Mutating a helical minibinder against Alba

The starting design is a 78-residue minibinder that lays two helices against the DNA/RNA-binding protein Alba from Candidatus Lokiarchaeota.

Target sequence: MSNDDNSKVYIGKKRPMSYVMSAMINLNEGKPVKLLARGRAISRAVDVGEILRNNFAKGATYGEIKISTEEVENKDGSMSNVSAIELEVIPPE

Starting binder: NKKEEKKRRLFKKLLKELQKEFEERFDKKMNEFKKRVSSGGNAEEEERKAEQKTIKEFGKEFFERLKKIKEAIKKLDQ

Co-folded model of the target and the binder:
Amino acid sequence: MSNDDNSKVYIGKKRPMSYVMSAMINLNEGKPVKLLARGRAISRAVDVGEILRNNFAKGATYGEIKISTEEVENKDGSMSNVSAIELEVIPPE
Amino acid sequence: NKKEEKKRRLFKKLLKELQKEFEERFDKKMNEFKKRVSSGGNAEEEERKAEQKTIKEFGKEFFERLKKIKEAIKKLDQ
């Protein structure tokens, strides 16, 4: 779910361009943005970061990268572990 | 400074409008390409190639459009 906090972009099932545009709000103000993703969305988060660095915010760099395991509840009530990433993108100078 | 706050709000509004425009244009272009590719060939690879090319083209345009927005806002507070 999208929110008003421009410092974080939660990566879901949309095309990468949607997340790129959301991230550009902070990056154009000279502020970093964190790309947050779990499971299969992690690949999309990396794609978004690379699109930002190479095409929309050229010269941006990666800051802190956090990789973790999170627990999620399945429909049947059981718990599963999923991989998660927080990918910090620092605006170009 | 309320002038700087108004400019920041205006910039964010214009940027969100640009974001919506680019998202819609990107989706439309990719959907049109998908129709052509799905009628033949290696659809997944060709769609990926078209996406990468479109991203590069849109990145160049976005940069120029953003530059114009920043200049226009700068002129409002001379």

The binder's first helix runs along the target from Ile25, past Ser22, Met21, Ser18 and Met17, to Arg15 in a loop. Its second helix covers target Met17, Met21, Met24, Asn28, Ile51, Asn55 and Phe56. All structures and binding effects here are computed, and none is measured. Mutations are always in the binder, and each mutant is built on and compared with the best design so far.

Q: Phe26 rests on target Arg15 and Met17, Met30 grazes Arg15, and Arg8 has no steady partner. Would Arg8 to Glu, Phe26 to Leu and Met30 to Gln change binding?

A: Yes, predicted binding is much weaker, and no reliable pose emerges. Leucine may cover Arg15 and Met17 less well than a flat ring, though any of the mutations could be responsible.

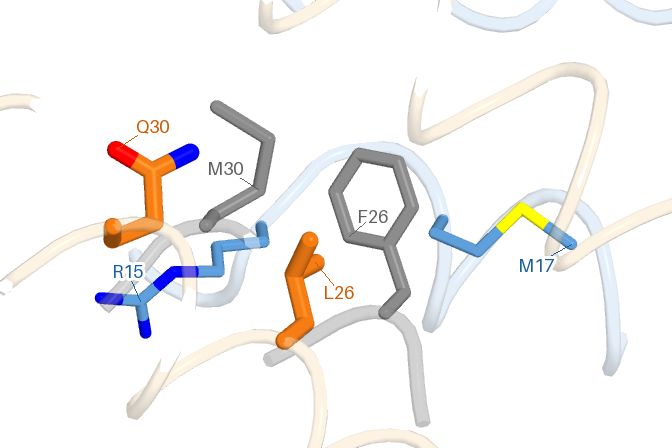
Phe26 to Leu and Met30 to Gln by target Arg15 and Met17, with old side chains gray, new ones orange and target residues blue. In every panel, a dashed line is a polar contact in that particular model; the description keeps to bonds found in a majority of the models.

Q: Glu23 hydrogen-bonds to target Ser18, Phe26 lies on Arg15 and Met17, and Gly59 skims Asn55 and Phe56. Are Glu23 to Trp, Phe26 to Trp and Gly59 to Leu an improvement or a regression?

A: A large predicted regression, with no dependable placement. All three add bulk, which may hold the helices off the target.

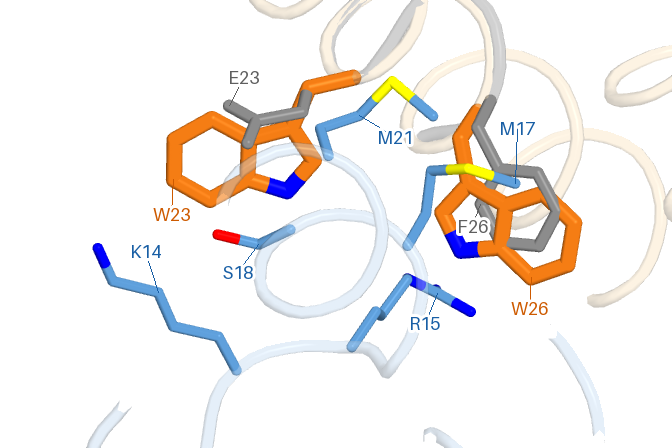
Glu23 to Trp and Phe26 to Trp, overlaid on the earlier pose near target Arg15, Met17 and Ser18.

Q: Gln19 contacts target Met21 and hydrogen-bonds to Ser22, while Lys34 has no regular contact. What consequence do Gln19 to Val and Lys34 to Glu have?

A: Predicted binding becomes much stronger, and both are carried forward. Val19 sits against target Met21 and Ile25, and Glu34 forms a salt bridge with Arg15. Either could explain the gain: valine suits those greasy neighbors, and the charge reversal complements the arginine.

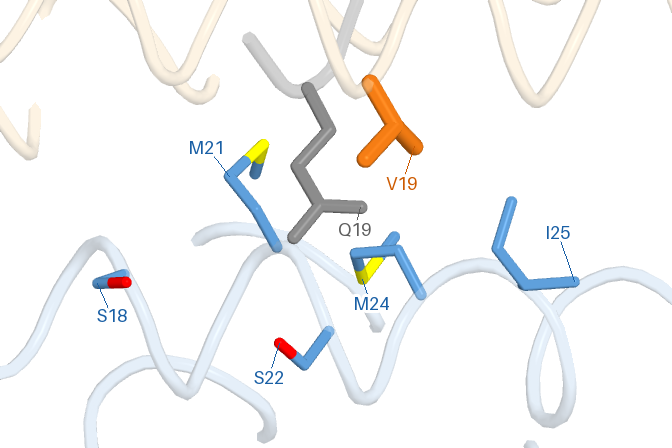
Gln19 to Val beside target Met21, Ser22 and Ile25.

Q: Lys12 and Asp27 form salt bridges with target Glu29 and Arg15 respectively, and Phe58 brushes Phe56. Quick check on Lys12 to Thr, Asp27 to Asn and Phe58 to Tyr: gain, loss or wash?

A: A predicted wash, so none is kept. Thr12 hydrogen-bonds to target Glu29, Asn27 only grazes Arg15 and Ser18, and Tyr58 still brushes Phe56. Both salt bridges appear dispensable here.

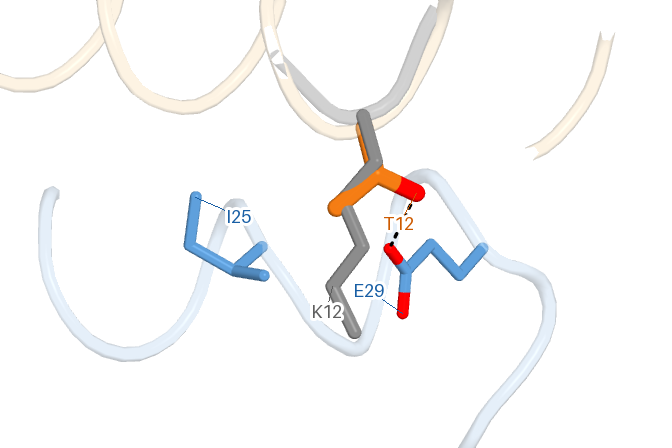
Lys12 to Thr near target Ile25 and Glu29.

Q: Leu15 lies against target Ile25 and Asn28, Phe22 skims Met21, and Glu23 touches Met21 and hydrogen-bonds to Ser18. Will Leu15 to Arg, Phe22 to Ser and Glu23 to Ile strengthen binding?

A: No, it is predicted to be far weaker. The binder's new arginine bonds with target Asn28 and Glu29, but Lys12 loses Glu29, and both positions 15 and 16 leave Ile25. Ile23 cannot hydrogen-bond to Ser18. The new polar contacts apparently fail to repay these losses.

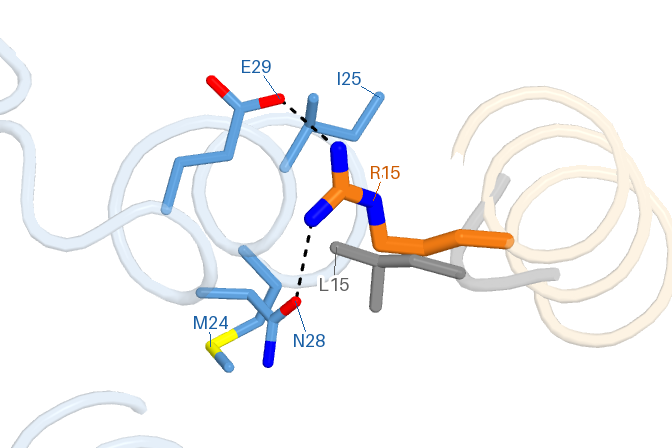
Binder Leu15 to Arg near target Ile25, Asn28 and Glu29.

Q: Asp27 pairs with target Arg15, Asn31 just reaches that arginine, and Gly59 skims Asn55 and Phe56. What do Asp27 to Asn, Asn31 to Asp and Gly59 to Ala do?

A: They strengthen predicted binding, and all are kept. Asp31 takes over the salt bridge to target Arg15, Asn27 hydrogen-bonds to Ser18, and Ala59 nestles against Asn55 and Phe56. Phe58 also settles onto Met17. Alanine plausibly fills a small gap and steadies the helix, though its share cannot be separated.

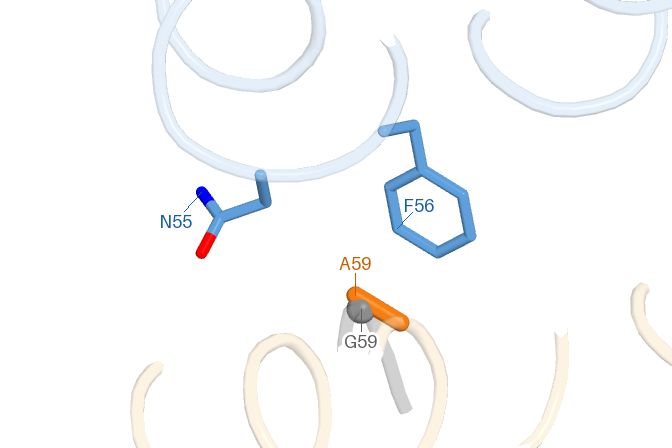
Gly59 to Ala beside target Asn55 and Phe56.

Q: Lys12 pairs with target Glu29, Phe22 rests on Met21, and Phe62 covers Met21, Met24 and Phe56. Would Lys12 to Arg, Phe22 to Ser and Phe62 to Lys alter binding?

A: Yes, the mutant is predicted to bind far more weakly and has no trustworthy pose. Arginine preserves the charge at 12, so the likelier cause is replacing two rings with polar groups over a hydrophobic patch.

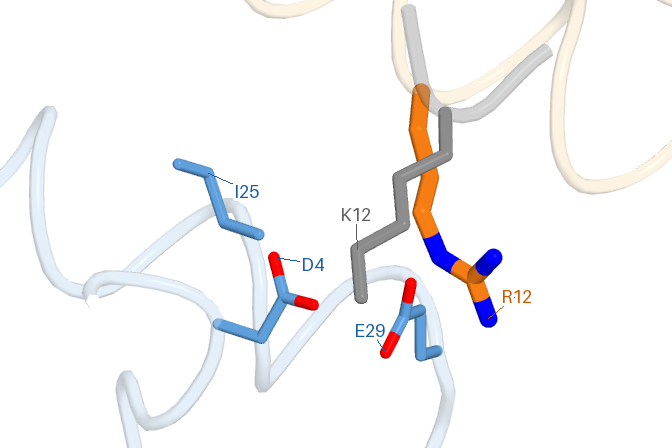
Lys12 to Arg, overlaid on the earlier pose near target Ile25 and Glu29.

Q: Phe58 leans on target Met17, and Ala59 on Asn55 and Phe56. Do Phe58 to Asp and Ala59 to Val make an improvement or a regression?

A: A severe predicted regression, leaving the pose uncertain. Aspartate is a poor partner for methionine, and branched valine may crowd the alanine's niche.

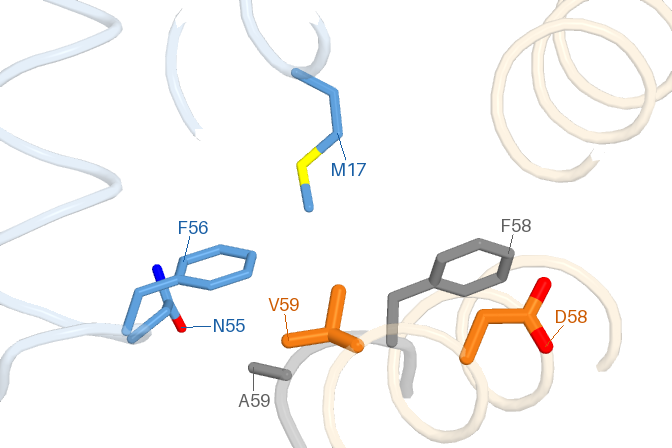
Phe58 to Asp and Ala59 to Val by target Met17, Asn55 and Phe56.

Q: Glu51 grazes target Pro16, while Phe58 meets Met17 and Ala59 meets Asn55 and Phe56. What follows from Glu51 to Gln, Phe58 to Trp and Ala59 to Val?

A: Modelled binding becomes much weaker, again without a reliable pose. Position 58 stays aromatic this time, which casts suspicion on Val59, although tryptophan could also be too large.

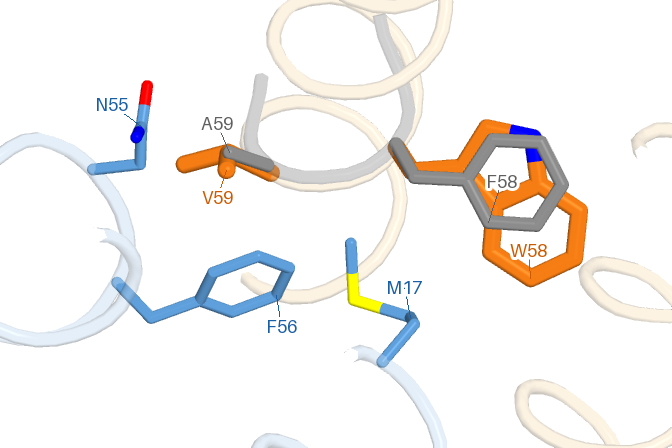
Phe58 to Trp and Ala59 to Val by target Met17, Asn55 and Phe56.

Q: Glu47 forms a salt bridge with target Arg15, Phe62 spans Met21, Met24 and Phe56, and Phe63 touches Phe56. Glu47 to Gln, Phe62 to Leu and Phe63 to Tyr: gain, loss or wash?

A: A predicted wash, and none is adopted. Leu62 retains only target Phe56, while Gln47 and Tyr63 make no lasting contact. Phe11 gains Asn28, and Asn27 switches from Ser18 to Arg15, perhaps compensating. A smaller hydrophobic residue seems tolerable at 62.

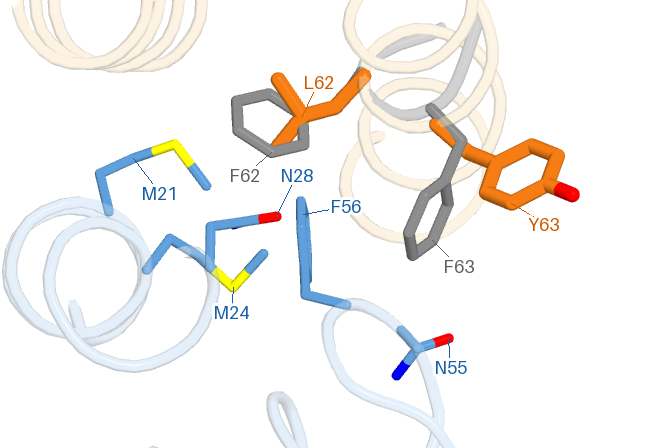
Phe62 to Leu and Phe63 to Tyr near target Met21, Met24 and Phe56.

Q: Glu23 hydrogen-bonds to target Ser18 and touches Met21, and Phe58 rests on Met17. Will Glu23 to Arg and Phe58 to Gln tighten binding?

A: No, it is expected to be weaker. Arg23 keeps those contacts and adds a hydrogen bond to target Ser22, but Gln58 scarcely reaches Met17, Phe22 leaves Met21, and Asn27 loses Ser18. The lost packing probably outweighs the added bond.

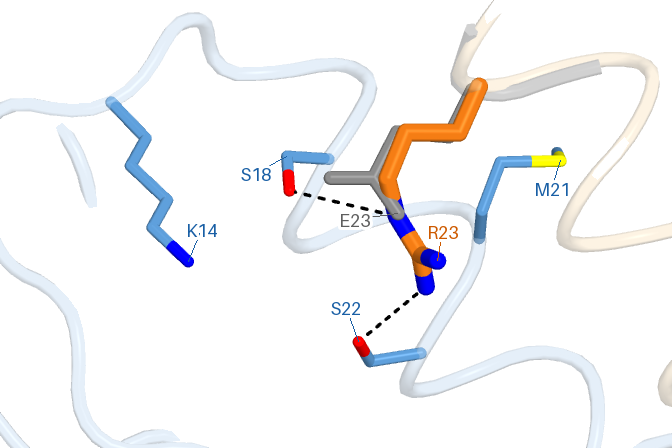
Glu23 to Arg near target Ser18, Met21 and Ser22.

Q: Phe26 covers target Arg15 and Met17, Phe62 covers Met21, Met24 and Phe56, and Leu66 brushes Asn28. What do Phe26 to Ile, Phe62 to Ser and Leu66 to Ser do?

A: They sharply weaken predicted binding, and no convincing pose remains. Both helices give up hydrophobic surface, probably leaving the target's methionines poorly covered.

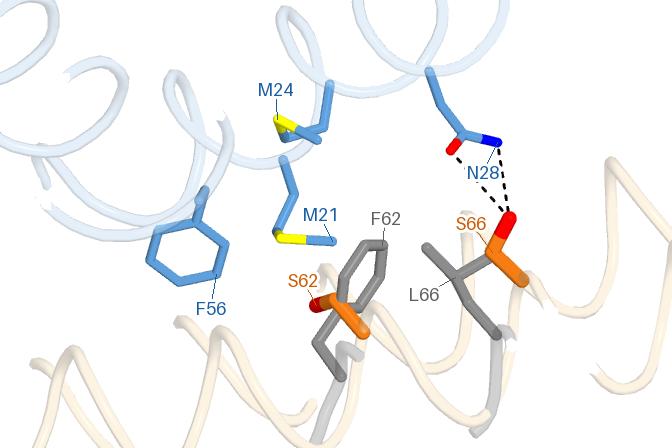
Phe62 to Ser and Leu66 to Ser near target Met21, Met24, Asn28 and Phe56.

Q: Lys12 lies against target Glu29 in a salt bridge, while Glu46 and Lys70 have no steady partners. Would Lys12 to Leu, Glu46 to Leu and Lys70 to Arg change binding?

A: Yes, predicted binding is stronger, and all three go forward. Leu12 still lies against target Glu29, whose salt bridge passes to Arg8, although that arginine also nears the like-charged target Lys31. Arg70 hydrogen-bonds to Asn28, and Leu46 stays out of contact. The new bonds may secure this end of the interface.

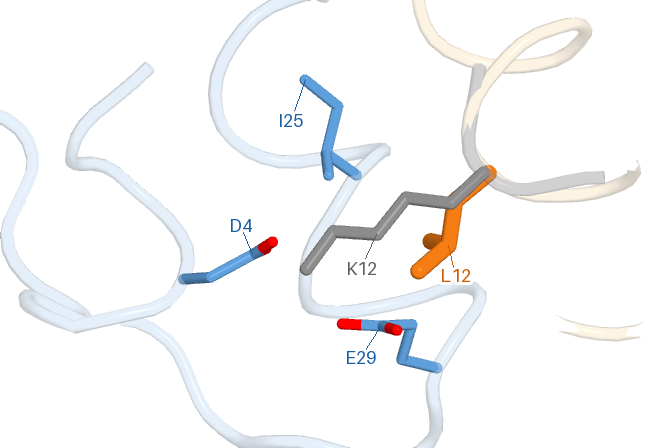
Lys12 to Leu near target Ile25 and Glu29.

Q: Glu51 skims target Arg15 and Pro16, Lys56 skims Asn55, and Phe63 now has no stable contact. Are Glu51 to Tyr, Lys56 to Leu and Phe63 to Ile an improvement or a regression?

A: A predicted regression. Tyr51 settles on target Pro16, Leu56 and Ile63 make only glancing contact, and Glu23 loses Met21. These small shifts do not clearly explain the decline.

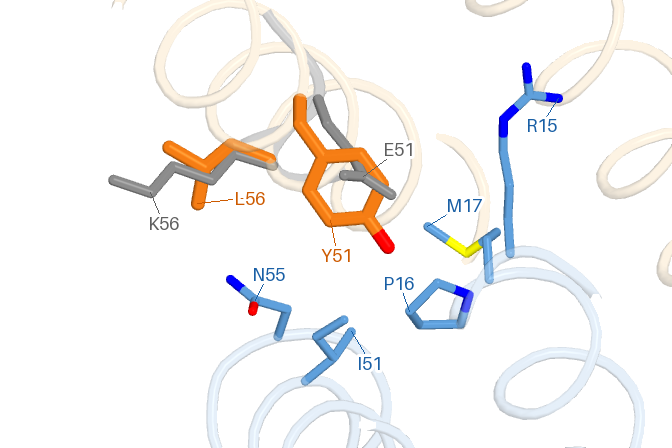
Glu51 to Tyr and Lys56 to Leu near target Arg15, Pro16 and Asn55.

Q: Asn27 now hydrogen-bonds to target Arg15, Glu51 grazes Arg15 and Pro16, and Phe62 sits on Met21, Met24 and Phe56. What consequence do Asn27 to Tyr, Glu51 to Tyr and Phe62 to Arg have?

A: Computed binding becomes far weaker, with no credible pose. Tyr51 has already appeared in a mutant that kept a pose, so suspicion falls on bulk at 27 or a charge in the hydrophobic patch at 62.

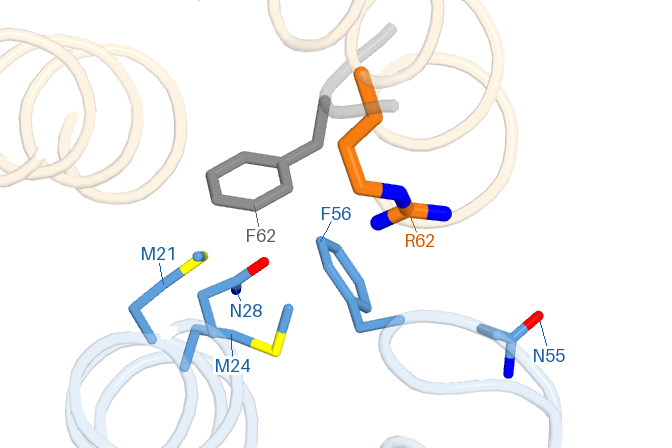
Phe62 to Arg, overlaid on the earlier pose by target Met21, Met24 and Phe56.

Q: Val19 touches target Met21, Ala59 sits against Asn55 and Phe56, and Phe63 lacks a steady partner. Val19 to Leu, Ala59 to Thr and Phe63 to Gln: gain, loss or wash?

A: A large predicted loss. Leu19 reaches target Met21, Met24 and Ile25, Thr59 keeps alanine's contacts, and Gln63 hydrogen-bonds to the Phe56 backbone. Yet Leu15 loses target Ile25, and Phe26 and Asn27 both lose Arg15. The larger side chains at 19 and 59 may lever the binder out of position.

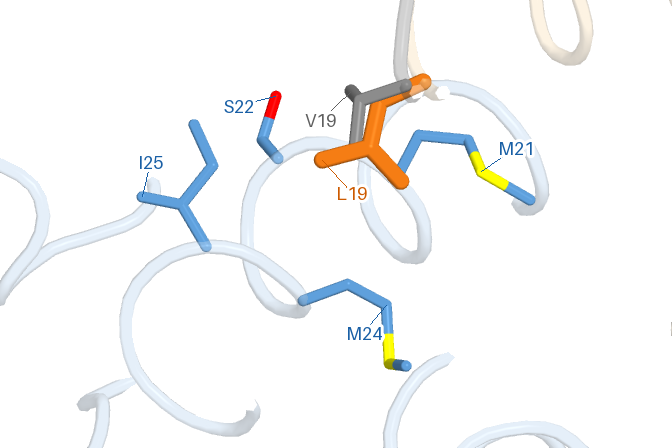
Val19 to Leu beside target Met21, Met24 and Ile25.

The best design overall carries Lys12 to Leu, Gln19 to Val, Asp27 to Asn, Asn31 to Asp, Lys34 to Glu, Glu46 to Leu, Gly59 to Ala and Lys70 to Arg. It is predicted to bind far better than the start, with a confidently modelled interface.

Final binder: NKKEEKKRRLFLKLLKELVKEFEERFNKKMDEFEKRVSSGGNAEELERKAEQKTIKEFAKEFFERLKKIREAIKKLDQ

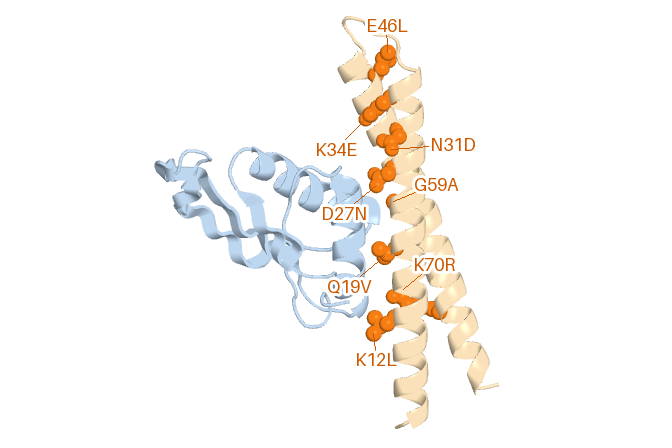
The final complex, with the target pale blue, the binder pale orange and side chains that differ from the start as orange spheres.

Because mutations came in groups, the preferences at each position are inferences. The predictions favor hydrophobic cover for target Met17, Met21, Met24, Ile25 and Phe56, supplied by binder Leu15, Phe22, Phe26, Phe58 and Phe62, with Ile55 on target Ile51 and Asn55. Leucine seems passable at 62, and compact residues suit 19 and 59, namely valine and alanine.

Around that core, the predictions favor acids at binder 31 and 34 and asparagine at 27 for target Arg15, Glu23 for Ser18, and arginines at 8 and 70 for Glu29 and Asn28. They argue against small polar or charged residues in the hydrophobic core, replacing Phe26, going beyond alanine at 59, and giving up packing to gain a hydrogen bond.